Editing a minibinder against a thioesterase domain

The target was a thioesterase domain-containing protein from Pseudomonadota: MAVESCENRHARLRLDVDHTHLSPGGTVSRPTMMLLADTAVYAAILSTMGAVVLSVTTNLNINFLRKPEPHRSLFGESKLMKVGKRLIVGKVIIYSEHDQEPVAHATCKYSIPPEPISSQDRC

The starting design was a 64-residue minibinder: ARIDILRLPKKTIYKSIYRKVNRLLYIVNRDRYYSKRTLKRLYKIFIKAYISLFKSLYKYIKRA

The two are predicted to dock like this:
């Protein structure tokens, strides 16, 4: 899992697919694509809000649009649609390497705990 | 303020990884029931992926 870019409310991650990411039928597994979507949103959250590392996914809905080639890298491009005090809503578009059309689209909700990790100015 | 991930104790980072992975596996398994063997394999894959994410994020931020 590699961060290609990470900025305010946006992230792009690369997942290099190996045998562990495949279903028994040889296609990229649903859990693998859900993992990529979740990590891409989480990276955007950390880039936007800093040390909220204890934020957790409360909902992940994913639509599988096209089957990616099992030997190509996957890219997750995330955008935070809403950054609230306790709730974050993000979207992810998953692309396959060398393919301009999305292979999946996801929406994700994160919950931020009421006591953020703190060591400095907080207010 | 800059992302403070560079200053976090490793214990805090690992705590977040375990929490994130357990939550994601719950969501994954809710949509389709997986065997215990499969869930154990996914757990290891997800842990490795989140560790790799933090390593890559650390490198990305540090180069600035």

The binder's second and third helices lay across the target's helical face from P31 to L46, reaching the loop and strand at V53 to T58 and the N-terminal residues. All structures and outcomes here were computed, and none was tested experimentally. Each mutant was compared with the working design, the best one up to that point.

The first mutant carried R7S, F46W, Y50Q and L57K. Y50 had touched target L35, T39 and Y42 and hydrogen-bonded to D38, while L57 met target V3, C6 and L46. Predicted affinity decreased sharply. W46 kept its predecessor's partners, but Q50 only bonded to target T39 and K57 only touched A2, suggesting that lost nonpolar contact was costly.

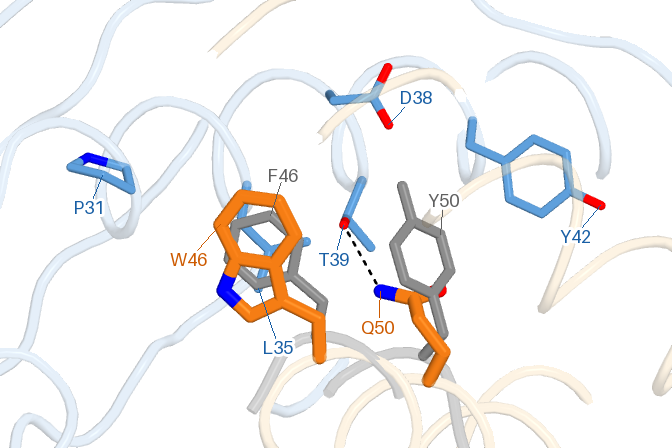
Y50Q and F46W beside target P31, L35, D38, T39 and Y42, with old side chains gray, new ones orange and target residues blue. These views use one predicted model apiece and draw its polar contacts as dashes; a bond that most other predictions lack is treated as absent in the text.

Next came R19N, I27L, L42Y and Y60F. L42 had rested on target P31, and Y60 against target V3, S5 and C6, bonding to the C6 backbone. Predicted affinity held steady. The binder's new Y42 added a hydrogen bond to target S29. F60 lost its bond but kept its neighbors, so the ring probably mattered more than the hydroxyl.

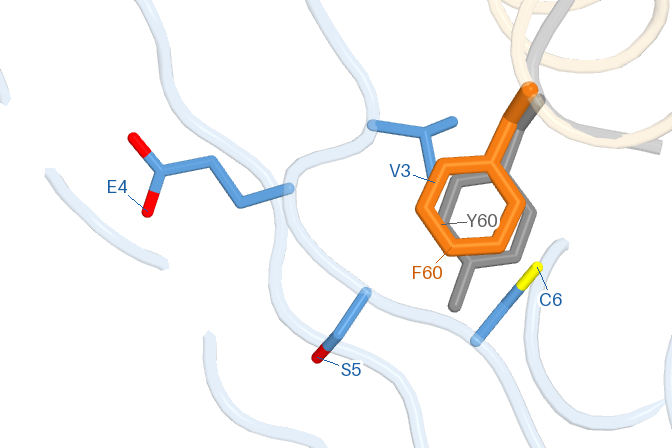
Y60F beside target V3, E4, S5 and C6.

The third mutant combined T12N, S16A, L24V and Y60D. Besides Y60's ring contacts, this involved L24, which lay against target L35 and D38. It was predicted to bind more weakly. D60 only grazed target C6 and V24 no longer reached L35, so either shorter side chain may have left a gap.

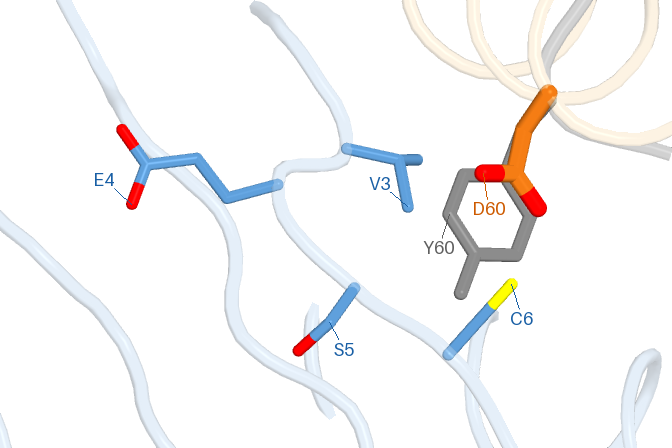
Y60D beside target V3, E4, S5 and C6.

D4S, R7M, K20I and F54Y followed. K20 had formed a salt bridge with target D38 and hydrogen bonds to T57 and Y110, and F54 had touched target Y42, L46 and V53. There was essentially no predicted change. I20 lay against target Y42, V56 and Y110, perhaps replacing polar bonds with nonpolar contact, while Y54 stayed on target Y42 and L46.

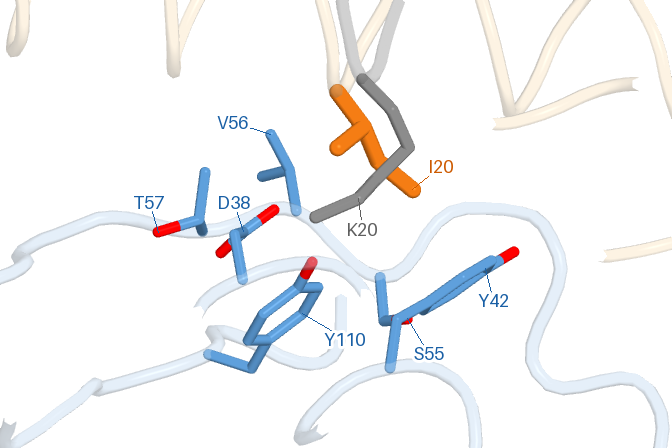
K20I among target D38, Y42, V56, T57 and Y110.

Another mutant made S16F, D31M, L42V and Y50L. S16 had sat by target V53, L42 on P31, and Y50 among L35, D38, T39 and Y42. A large predicted loss resulted. F16 reached target Y42, but V42 and L50 scarcely met the target. Leucine, like glutamine, seemed unable to replace tyrosine's combination of a broad ring and a bond to target D38.

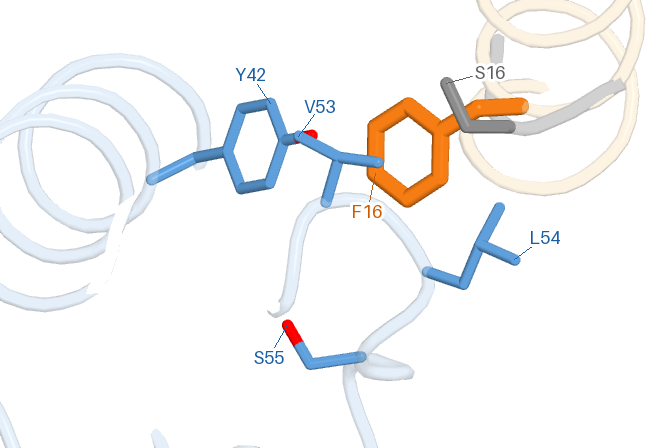
S16F beside target Y42, V53, L54 and S55.

The sixth mutant carried R23Y, R30W, F46Y and F54A. R23 had bonded to the backbone of target T57 and T58, F46 had touched P31 and L35, and F54 had met Y42, L46 and V53. Predicted affinity decreased. Y46 gained backbone hydrogen bonds and W30 found target P31 and M34, but Y23 lost the arginine's bonds and A54 touched nothing steadily. Removing the ring at 54 was a plausible cause.

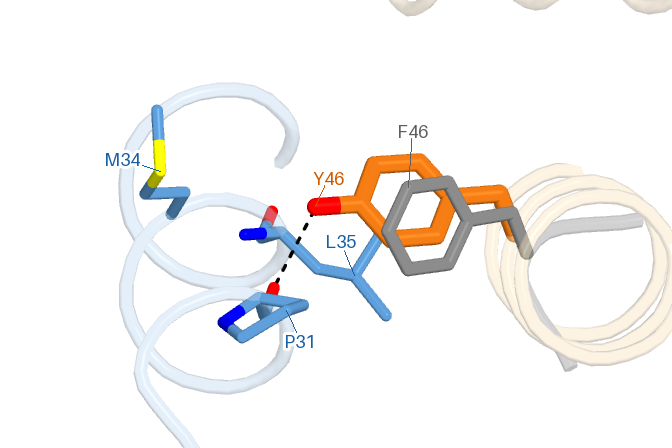
F46Y beside target P31, M34 and L35.

K20L, L24Y, F46A and A49I came together. K20 had paired with target D38, and the other three had all touched target L35. The mutant was predicted to bind about as tightly. L20 kept only target Y42, again suggesting that the salt bridge was dispensable. Y24 spread over target P31, M34 and L35, possibly occupying room freed by the small A46.

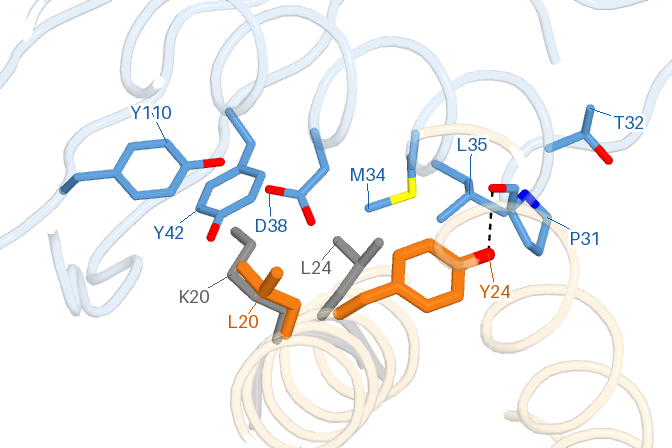
K20L and L24Y near target P31, M34, L35, D38, Y42 and Y110.

The next edits were R2I, L42Y, K48R and S52E. R2 and K48 had lacked steady partners, while L42 touched target P31 and S52 met M1. Predicted affinity increased, and this mutant became the working design with all four edits. I2 settled against target L46 and S47, R48 formed a salt bridge with D18, the binder's Y42 bonded to S29, and E52 stayed with M1. L42Y had already appeared in a neutral mutant, so the new contacts at 2 and 48 were likelier contributors, though neither was isolated.

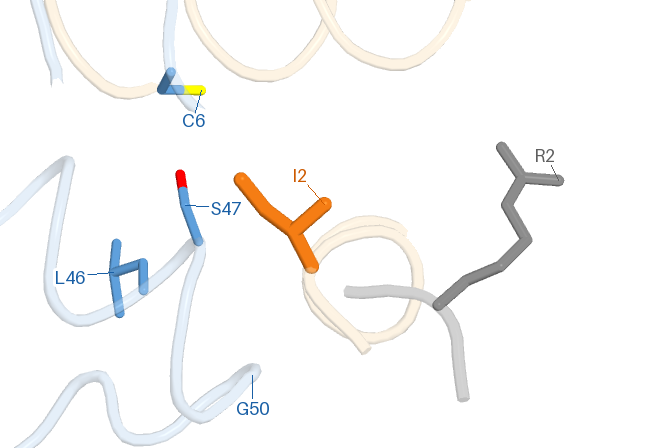
R2I near target C6, L46, S47 and G50, with the old binder laid onto the new pose.

Onto this design went I5V, I27R, V28L and L53Y. I5 had touched target L46 and A51, I27 had met T57, and L53 had sat among L13, T39 and Y42. The result was a predicted loss. V5 let go of target L46 and R27 bonded to the T58 backbone, while Y53 additionally reached M1, V3, A43 and L46. Those extra neighbors may have reflected crowding.

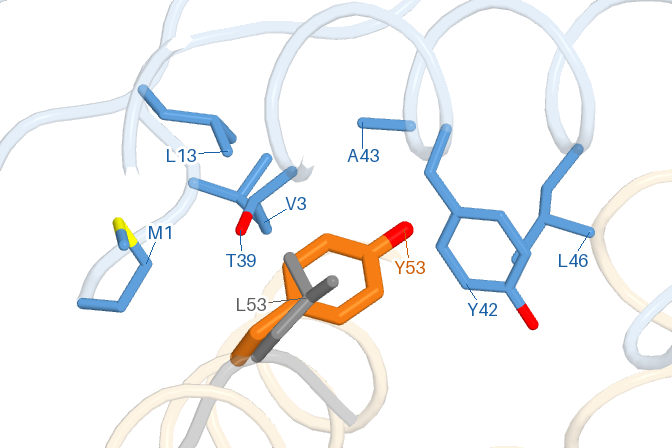
L53Y among target M1, V3, L13, T39, Y42, A43 and L46.

The tenth mutant combined I2R, D4L, S16I and S56D. I2 had rested on target L46 and S47, and S56 against A2 and V3. It was predicted to bind more weakly. R2 only brushed that patch, D56 lost target A2, and the binder's R48 parted from target D18. Undoing the recently gained contacts probably contributed.

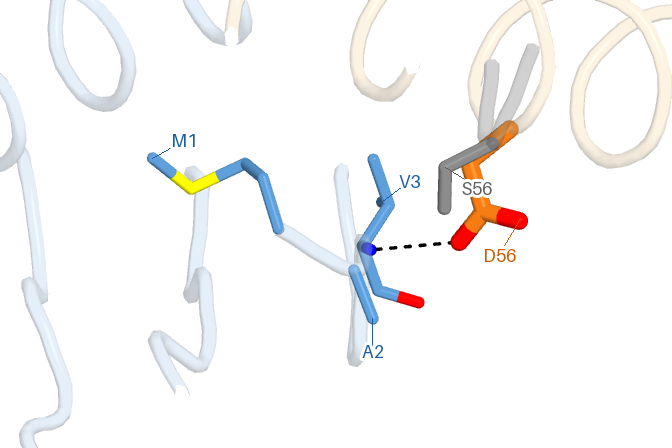
S56D beside target M1, A2 and V3.

L24K, Y34E, I45H and L53F were tried next. L24 had met target L35 and D38, Y34 had touched P31, I45 had touched T20, and L53 had lain by L13, T39 and Y42. Predicted affinity decreased greatly. K24 traded target L35 for M34 and a salt bridge with D38, and R48's bridge disappeared. F53 gathered extra neighbors as tyrosine had, again hinting that a ring was too bulky there.

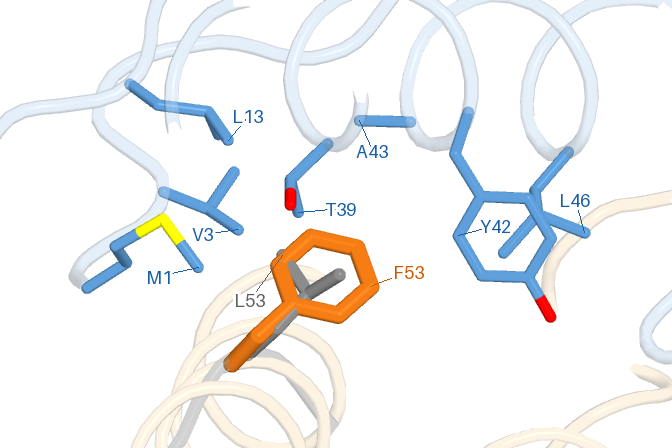
L53F among target M1, V3, L13, T39, Y42, A43 and L46.

A further mutant carried A1Q, I5L, R19Y and Y42F. I5 had touched target L46 and A51, R19 had met V56, and the binder's Y42 had bonded to S29. The prediction hardly moved. L5 kept target A51, Y19 kept V56 and F42 stayed on P31, so the hydroxyl at 42 appeared optional.

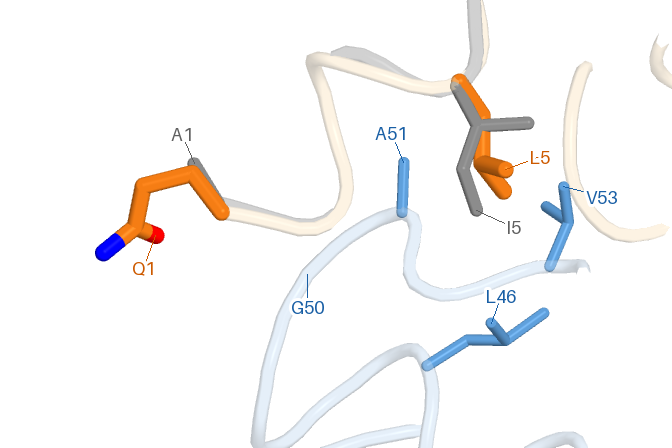
I5L and A1Q near target L46, G50, A51 and V53.

Then came A1T, I13T, Y42K and F54L. The binder's Y42 had covered target P31, and F54 had leaned on target Y42 and V53. The mutant was predicted to bind far more weakly. K42 and L54 made only glancing contact, and the first helix loosened its hold on target L46 and A51. Losing either ring could have been responsible.

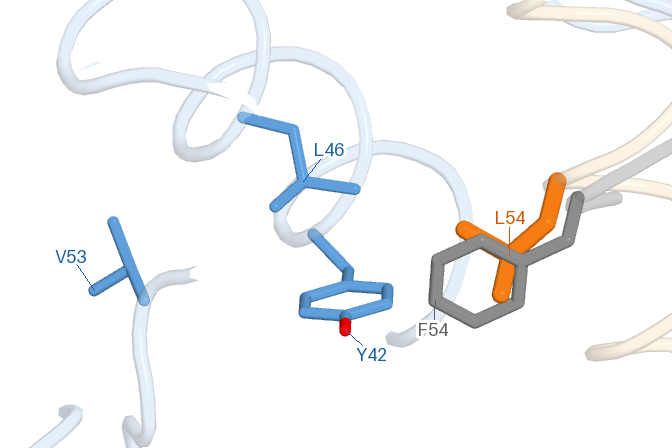
F54L beside target Y42, L46 and V53.

The fourteenth mutant made I2P, K15S, L24Y and E52K. The old residues had touched target L46 and S47, L54, L35 and D38, and M1, respectively. The predicted loss was large. P2 lost target L46, S15 lost L54, K52 nearly left M1, and R48's bridge broke. Y24 gained backbone bonds, but this time the binder's F46 remained, perhaps leaving it less room. The contacts did not single out a cause.

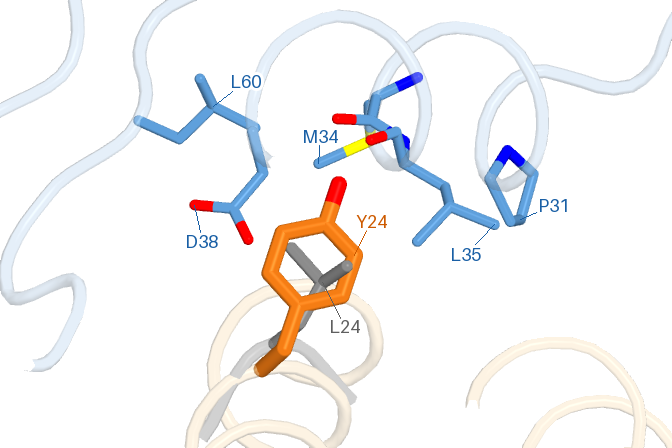
L24Y near target P31, M34, L35, D38 and L60.

I27W, I45N, R48Y and Y50R followed. I27 had touched target T57, I45 had met T20, R48 had paired with D18, and Y50 had engaged L35, D38 and T39. Predicted affinity decreased. W27 shifted to target T58, N59 and L60, and R50 bridged to D38 but lost L35. With N45 and Y48 largely disengaged, the new contacts apparently could not compensate.

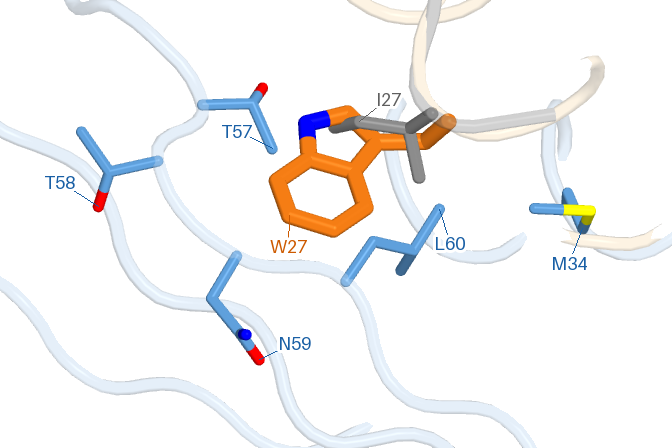
I27W near target M34, T57, T58, N59 and L60.

The next mutant carried A1S, S16A, I45M and K59R. A1 had grazed target G50 and A51, S16 had met V53, I45 had touched only T20, and K59 had no steady partner. It was predicted to bind more tightly and became the working design. M45 extended over target T20, H21 and T32, while the other edited positions changed little in their contacts. Methionine's long, flexible side chain was the likeliest contributor, though it was not tested alone.

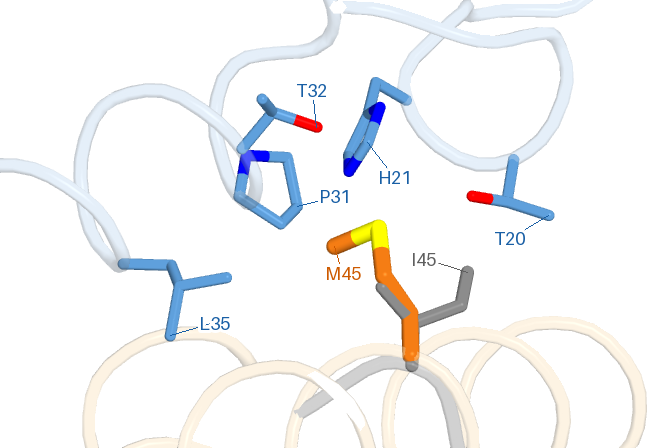
I45M beside target T20, H21, P31, T32 and L35.

That mutant was the best overall, with a confidently modelled interface and higher predicted affinity than the start. It carried A1S, R2I, S16A, L42Y, I45M, K48R, S52E and K59R.

Its sequence was: SIIDILRLPKKTIYKAIYRKVNRLLYIVNRDRYYSKRTLKRYYKMFIRAYIELFKSLYRYIKRA

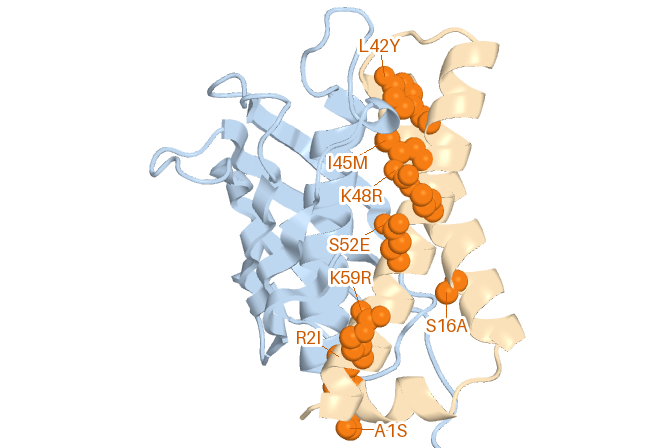
The final complex, with the target pale blue, the binder pale orange and side chains that differ from the start as orange spheres.

Because every edit came with others, the lessons remain inferences. The predictions favored a largely nonpolar interface carried by the binder's third helix: tyrosine at 50 against target L35, D38 and T39, leucine at 53 by target T39 and Y42, and aromatic rings at 54 by target Y42 and V53 and at 60 by target V3 to C6. Around this core, they favored isoleucine at 2 on target L46, a ring at 42 on target P31, methionine at 45 by target T20, H21 and T32, and arginine at 48 opposite target D18. Position 20 tolerated nonpolar replacements. The changes to avoid, by these predictions, were replacing Y50, removing the rings at 54 or 60, putting a ring at 53, and introducing charge at nonpolar contacts such as 24 and 57.